A binder for this site on the DUF1476 domain-containing protein from Hyphomicrobiales faced a mixed chemical problem. The site's helices displayed leucine, alanine and methionine among threonines and charged residues, so covering nonpolar surface risked taking water away from polar groups. All structures and binding outcomes described here were computed, not measured.

Target sequence: MASVDDGARTILRNKLLGRWAAEKLGMTGRDAEAYADSLARKALDPAHSDVFSKIRKDFDAAGIQESDAWILHVMTELTLKAGNLMPTATGGSTDAAAVTLARNLMSR

Starting binder, an 84-residue miniprotein: SPKKERERRELLREQAFLQVLRRKLIRIEREILEEAARKRADGSPRALRIAAFDEHFAVFLRGFRKHVEATLRELARVLRELAQ

Predicted complex (target, then binder):
């Protein structure tokens, strides 16, 4: 149960991250969605889910100058966002409160 | 090189931020579980429901902390590669 919920959150996080990266790459429509789907699918292989390296490679190839620190920071932010968008197994808002607390800690 | 040094400083700043966040999450997780344990010792039906809610809250925070720890490992790898 908990591990299935973690997997779904990782899939959603990778989808959101892929949409962010696709926008930076200048992709739109179906191309942007296909890119995001490709990152979401990487969450299904925990032994090889190195999405940071894929984004870094794609950005370098496209001349996109986002720093490594910023890419890692965005990944952390979208991990929080994915947690906020996924209800707990109990259906309550416990995860929403936890996400709000963690976001406040990140903002300073 | 100047670019590498700027990149290194940005990575070190993010690392410091995440280490602070990790330590705060550990403390908050502990405090929530201690409160849940006190509510379970109370044993009333309401206290038990609140304790279960708190325990779920802590589980989510632990999951987020695991992601922060994984990010710290990736960041350490990137810093080592930059030093080569």
């Amino acid at each position: 149960m908990a591990s299935v919920d973690d997997g779904a959150r990782t899939i959603l996080r990778n989808k959101l991250l892929g949409r962010w990266a696709a926008e930076k790459l200048g992709m739109t429509g179906r191309d942007a969605e296909a890119y995001a789907d490709s990152l979401a699918r990487k969450a299904l292989d925990p032994a090889h889910s190195d999405v940071f390296s894929k984004i870094r490679k794609d950005f370098d190839a496209a001349g996109i100058q986002e720093s490594d620190a910023w890419i890692l920071h965005v990944m952390t932010e979208l991990t929080l966002k994915a947690g906020n968008l996924m209800p707990t197994a109990t259906g309550g808002s416990t995860d929403a409160a936890a996400v709000t607390l963690a976001r406040n800690l990140m903002s300073r | 090189s100047p670019k590498k040094e700027r990149e290194r400083r940005e990575l070190l700043r993010e690392q410091a931020f995440l280490q602070v966040l990790r330590r705060k999450l550990i403390r908050i997780e502990r405090e929530i579980l201690e409160e849940a344990a006190r509510k379970r010792a109370d044993g009333s039906p309401r206290a038990l429901r609140i304790a279960a809610f708190d325990e779920h809250f802590a589980v989510f925070l632990r999951g987020f902390r695991k992601h922060v720890e994984a990010t710290l490992r990736e960041l350490a790898r990137v810093l080592r590669e930059l030093a080569q």

Each variant was built from, and compared with, the best design so far, called the incumbent. Mutations always refer to the binder.

## Variant 1: position 57

Phe57Ile came out ahead in the prediction and was kept. On the binder's second helix, the phenylalanine had lain against target Thr94, Ala97, Ala98 and Leu101. Isoleucine retained only Ala98, while binder Phe64 gained target Met106. The smaller side chain may have let the helix settle more favorably.

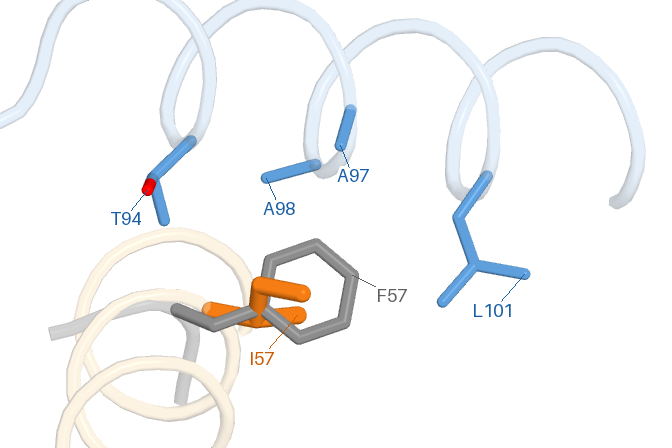
Phe57Ile with target Thr94, Ala97, Ala98 and Leu101, showing the old side chain in gray, the new in orange and the target residues in blue. Dashes in these pictures mark polar contacts in a single prediction; some don't hold up in repeat predictions, and the text doesn't count them.

## Variant 2: position 67

His67Ser was predicted to be strongly deleterious. Histidine, on the second helix, had both packed against and hydrogen-bonded to target Thr76 and Thr79. Serine was perhaps too short to replace it, although the variant could not be placed reliably on the target.

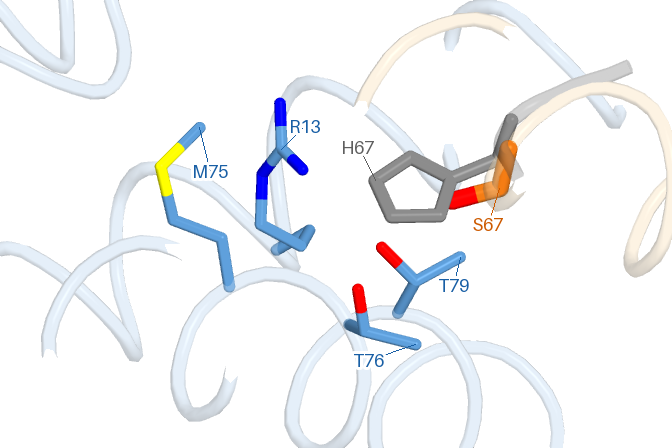
His67Ser, overlaid on the incumbent's pose, with target Arg13, Met75, Thr76 and Thr79.

## Variant 3: position 78

Val78Leu was expected to give a much stronger binder and was carried forward. Near the end of the second helix, both residues touched target Phe52 and Asp68. Leucine's longer reach probably filled this space better, outweighing a lost hydrogen bond between binder Arg77 and target Ser53.

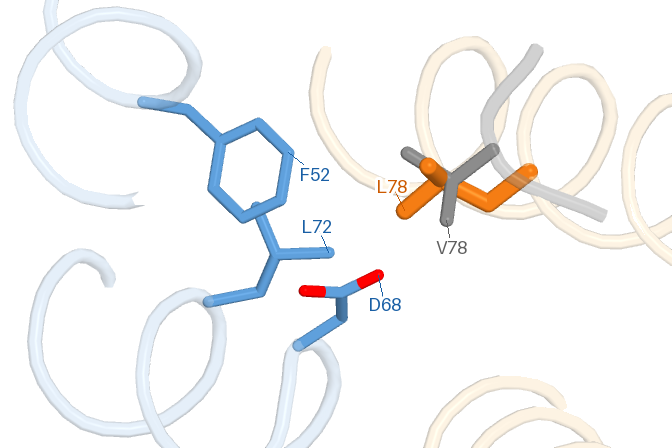
Val78Leu with target Phe52, Asp68 and Leu72.

## Variant 4: position 67

His67Gln came out behind in the prediction. Glutamine still touched target Thr79 but gave up histidine's packing and hydrogen bond with Thr76. Binder His56 also lost target Gly91 and Asp95, and binder Phe64 lost target Met106, suggesting a wider loosening.

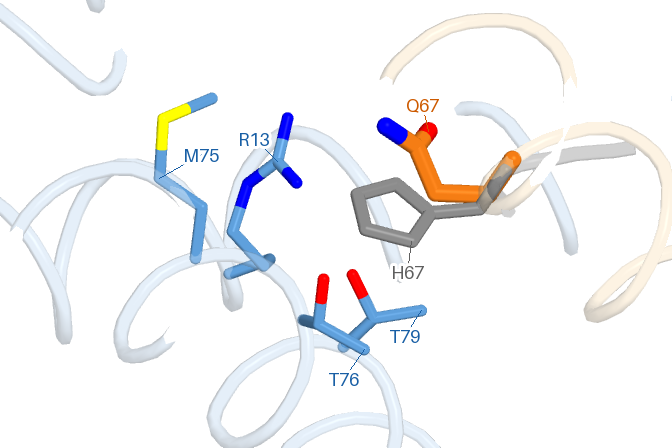
His67Gln with target Arg13, Met75, Thr76 and Thr79.

## Variant 5: positions 64 and 78

Phe64Leu + Leu78His was expected to be a much weaker binder. The phenylalanine had spanned target Thr76, Thr79, Leu80, Ala102 and Met106, whereas leucine only grazed Thr79 and Ala102. His78 kept its predecessor's partners and added a hydrogen bond to target Asp68. Lost aromatic packing seemed the likelier cause, but neither mutation was tested alone.

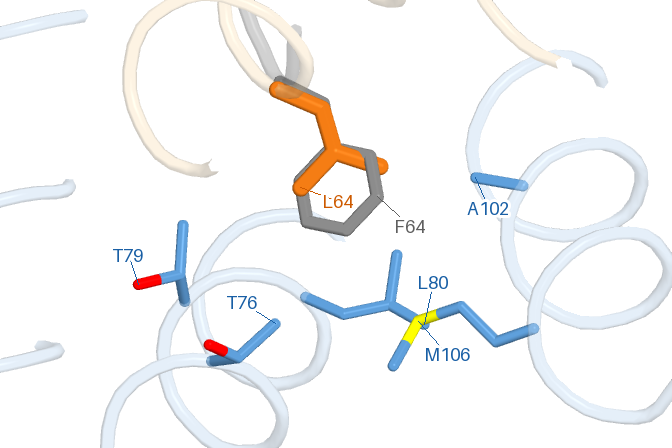
Phe64Leu with target Thr76, Thr79, Leu80, Ala102 and Met106.

## Variant 6: positions 28, 71, 74 and 75

Ile28Ala + Thr71Asn + Glu74Ile + Leu75Ile was predicted to be beneficial and became the incumbent. Ile74 removed a negative charge near target Asp50 and packed against target Phe52 as well as Leu72. Asn71 added hydrogen bonds to target Thr76 and the Leu72 backbone. Ile75 stayed against target Leu72, while Ala28 largely withdrew from target Leu101 and Leu105. Reduced repulsion and new polar contacts were both plausible contributors.

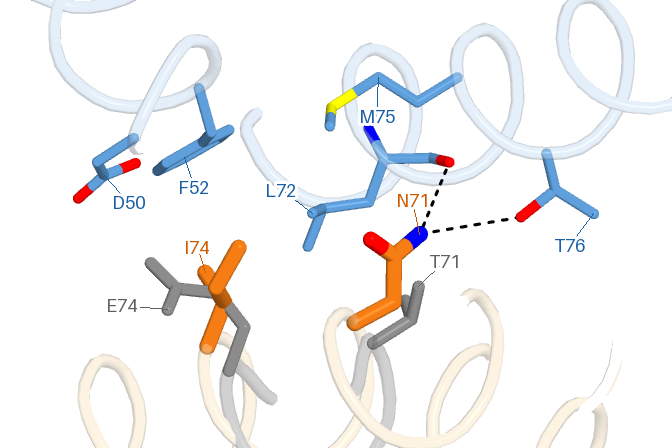
Glu74Ile + Thr71Asn with target Asp50, Phe52, Leu72 and Thr76.

## Variant 7: positions 24 and 71

With Lys24Ala + Asn71Val, the design fell behind in the prediction. Packing persisted at both positions, but Ala24 lacked lysine's hydrogen bonds to the target backbone at Leu105 and Arg108, and Val71 lacked asparagine's to target Leu72 and Thr76. Either loss could have contributed.

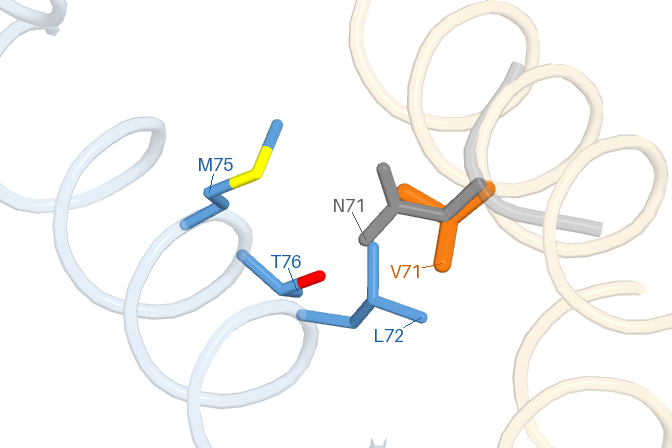
Asn71Val with target Leu72, Met75 and Thr76.

## Variant 8: positions 11, 17, 24 and 60

Leu11Lys + Phe17Glu + Lys24Arg + Phe60Ile came out far behind in the prediction, without a dependable pose. Leu11 had touched target Ala69, Phe17 had covered target His73 and Met106, and Phe60 had reached target Arg9, Leu80, Gly83, Ala98 and Val99. Putting charges at packing positions while shrinking residue 60 probably cost too much nonpolar contact.

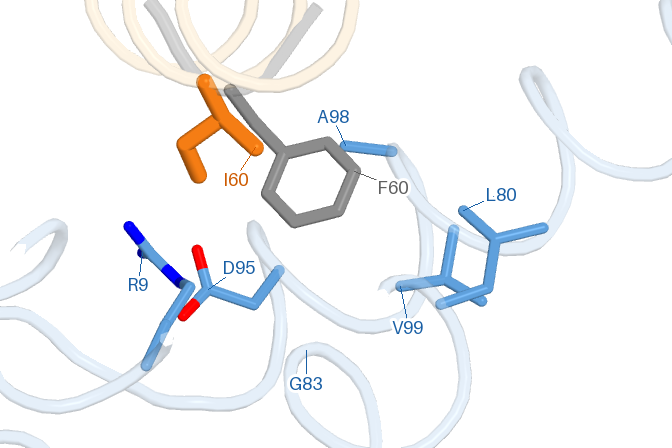
Phe60Ile, overlaid on the incumbent's pose, with target Arg9, Leu80, Gly83, Ala98 and Val99.

## Variant 9: position 59

Val59Ala was predicted to be neutral and was not kept. Valine had no consistent partner, and alanine only brushed target Asp6, as suited a peripheral position. Losses elsewhere, including the hydrogen bond from binder Glu14 to target His73, carried no evident cost.

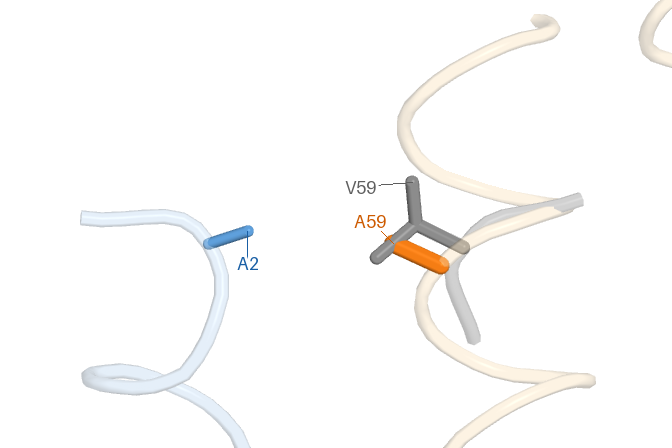
Val59Ala with target Ala2.

## Variant 10: positions 17, 28, 64 and 77

Phe17Glu + Ala28Tyr + Phe64Asp + Arg77Lys was predicted to be severely deleterious, and the binder shifted on the target. Asp64 formed a salt bridge with target Arg9 but kept only Leu80 from the ring's packing partners. Glu17 scarcely reached target His73, Lys77 lost arginine's bonds to target Asp50 and Ser53, and Tyr28 found no stable partner. A new ion pair apparently could not repay these losses.

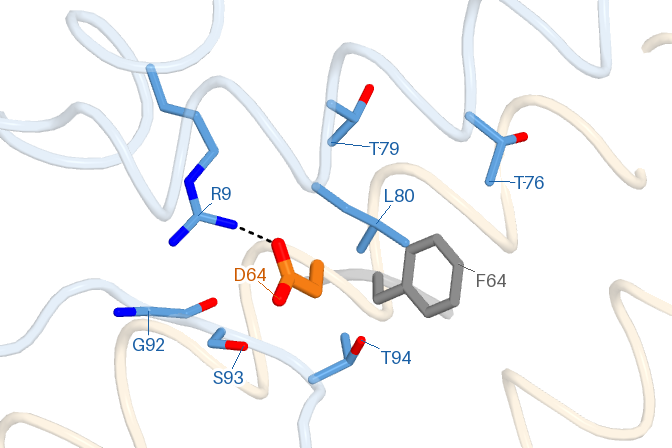
Phe64Asp with target Arg9, Thr76, Thr79 and Leu80.

## Variant 11: positions 17 and 53

Phe17Trp + Phe53Tyr came out level in the prediction, so the incumbent stayed. Tryptophan retained target His73 and Met106, adding contact with Thr76 and a hydrogen bond to the Met106 backbone. Tyrosine, like phenylalanine, rested on target Thr94. The larger aromatics seemed to fit, without net benefit.

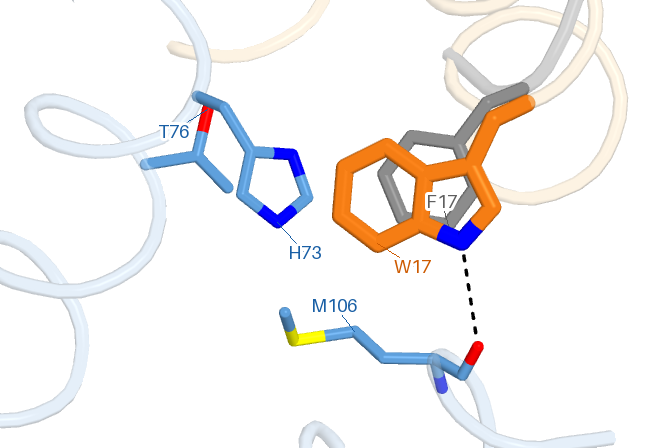
Phe17Trp with target His73, Thr76 and Met106.

## Variant 12: positions 21, 28, 61 and 71

A weaker binder was expected from Leu21Gln + Ala28Lys + Leu61Phe + Asn71Gly. Phe61 extended its position's contact from target Leu101 to Ala98 and Ala102, and Lys28 lay against target Leu105. However, Gln21 lost Leu105, Gly71 lost target Leu72 and Thr76, and binder Phe60 lost target Leu80 and Gly83. The losses presumably outweighed the gains.

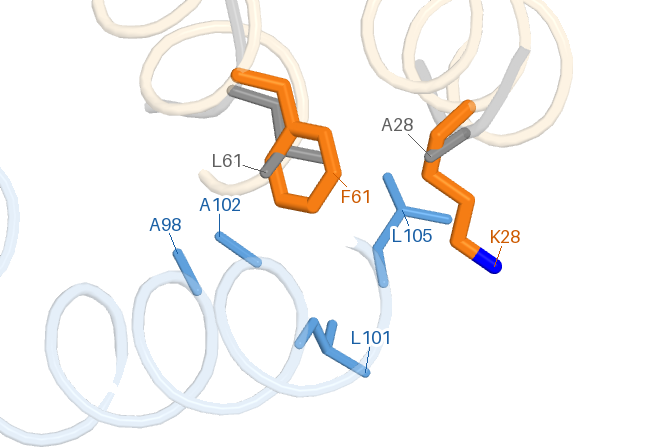
Leu61Phe + Ala28Lys with target Ala98, Leu101, Ala102 and Leu105.

## Variant 13: positions 59 and 67

Val59Arg + His67Gln came out ahead in the prediction, and both mutations were kept. Gln67 preserved histidine's hydrogen bond to target Arg13 but lost Met75, Thr76 and Thr79. Arg59 merely grazed target Asp6, so the contacts did not readily explain the gain. His67Gln alone had been unfavorable in an earlier incumbent; attraction between Arg59 and Asp6, or the intervening mutations, may have changed the balance.

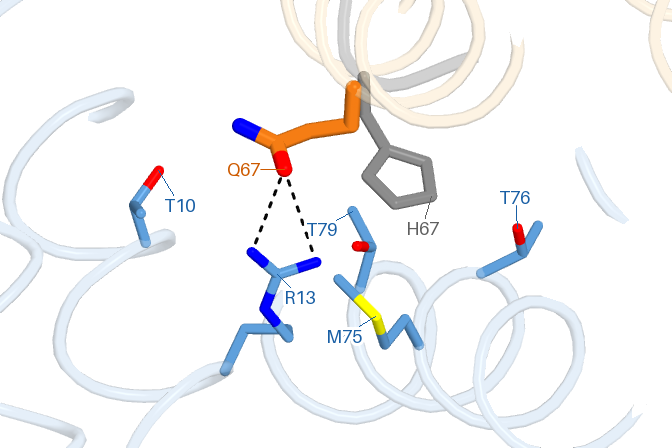
His67Gln with target Thr10, Arg13, Met75, Thr76 and Thr79.

## Variant 14: position 71

Asn71Ser was predicted to be neutral and was set aside. Serine lost the hydrogen bonds to target Leu72 and Thr76, while binder Gln67 gained one to target Thr10. Either this compensated, or asparagine's bonds were worth little here.

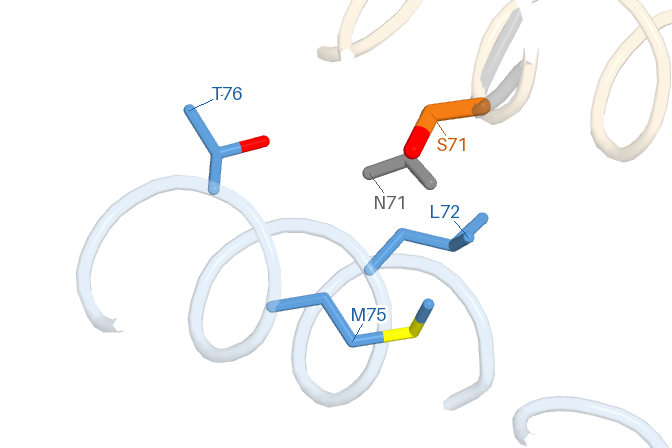
Asn71Ser with target Leu72, Met75 and Thr76.

## Variant 15: position 67

Gln67Thr left the prediction essentially unchanged and was not adopted. Threonine gave up the hydrogen bond to target Arg13 and only skimmed Thr79, suggesting that this incumbent depended little on that bond.

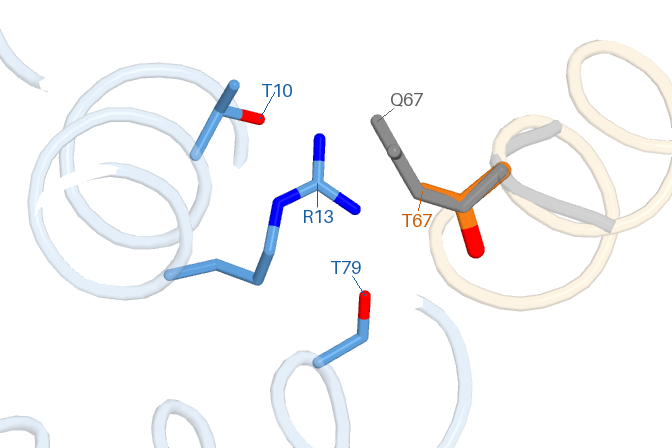
Gln67Thr with target Thr10, Arg13 and Thr79.

## Variant 16: positions 10, 61, 63 and 77

Glu10Tyr + Leu61Phe + Gly63Ala + Arg77Met was expected to bind about as well as the incumbent, which remained. Tyr10 lost a hydrogen bond to target Ser67, and Met77 lost the salt bridge to target Asp50 and the hydrogen bond to Ser53. Ala63 stayed marginal. Firmer packing of Phe61 against target Leu101 and Ala102 may have offset the polar losses.

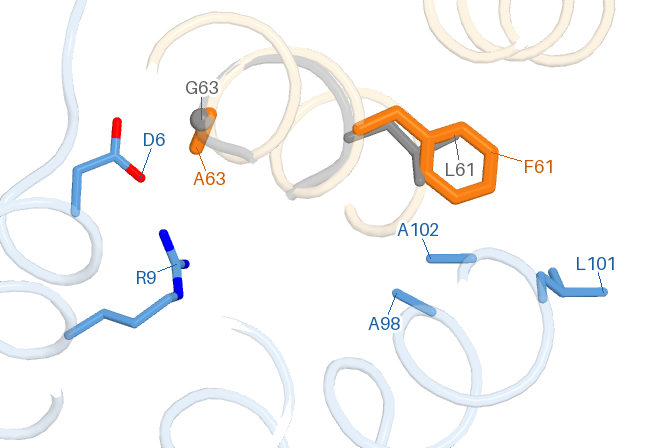
Leu61Phe + Gly63Ala with target Asp6, Arg9, Leu101 and Ala102.

## Variant 17: positions 11, 14, 24 and 56

Leu11Phe + Glu14Leu + Lys24Leu + His56Phe was predicted to be highly deleterious, and no trustworthy pose emerged. Glu14, Lys24 and His56 had hydrogen-bonded to target His73, the target's C-terminal backbone and target Asp95, respectively. Their nonpolar replacements could not do so, and Phe11 may also have crowded target Ala69.

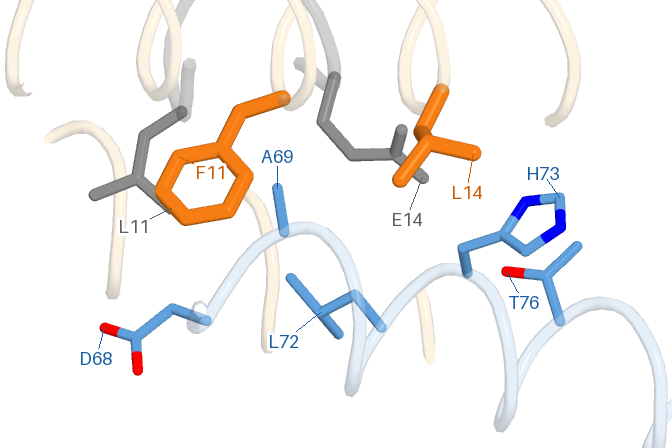
Glu14Leu + Leu11Phe with target Asp68, Ala69, Leu72 and His73.

## Variant 18: positions 14, 21, 53 and 75

Glu14Pro + Leu21Phe + Phe53Ser + Ile75Val fell far behind in the prediction. Pro14 lost target His73, and its binder neighbors Glu10, Leu11 and Phe17 also shed contacts, consistent with proline distorting the first helix. Phe21 retained target Leu105 and Met106, but the smaller Ser53 and Val75 hardly reached target Thr94 and Leu72, respectively, so proline could not be singled out.

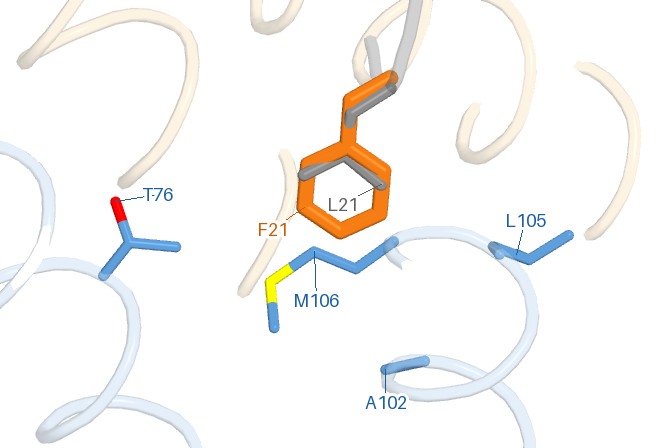
Leu21Phe with target Thr76, Ala102, Leu105 and Met106.

## What the target wanted

The overall best was variant 13, far ahead of the start in the prediction and with a confidently modelled interface. It carried Ile28Ala + Phe57Ile + Val59Arg + His67Gln + Thr71Asn + Glu74Ile + Leu75Ile + Val78Leu.

Final sequence: SPKKERERRELLREQAFLQVLRRKLIRAEREILEEAARKRADGSPRALRIAAFDEHIARFLRGFRKQVEANLRIIARLLRELAQ

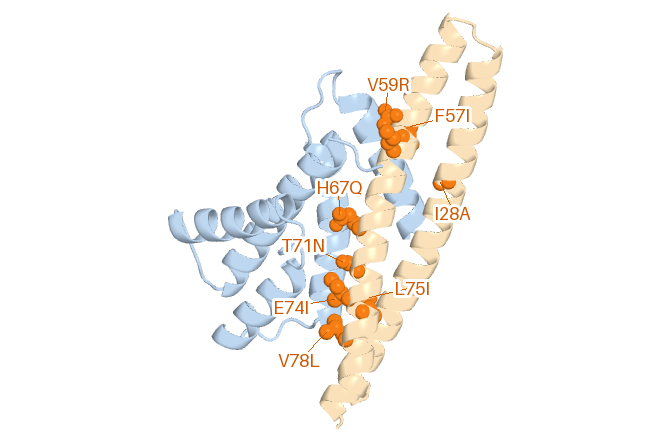
The final complex, with the target pale blue, the binder pale orange and side chains that differ from the start as orange spheres.

The predictions favored an aromatic center: binder Phe60 and Phe64 across the target surface around Leu80, Val99 and Ala102, and an aromatic residue 17 against target His73 and Met106. Around it they favored aliphatic side chains, most clearly Ile57 against target Ala98 and Leu78 against target Phe52. Binder Ile74 and Ile75 covered target Leu72, and binder Leu21 covered target Leu105.

They also favored keeping hydrogen-bonding residues at binder positions 14, 24 and 56, although this evidence, like that for the aromatics, came from combined mutations. Position 71 accepted asparagine or serine. Position 67 depended on context, preferring histidine early but accepting glutamine or threonine in the later design bearing Arg59.

The changes to avoid, on these predictions, were shrinking or charging the central aromatics, making the polar rim wholly nonpolar, and probably placing proline in the first helix or an acidic residue beside target Asp50.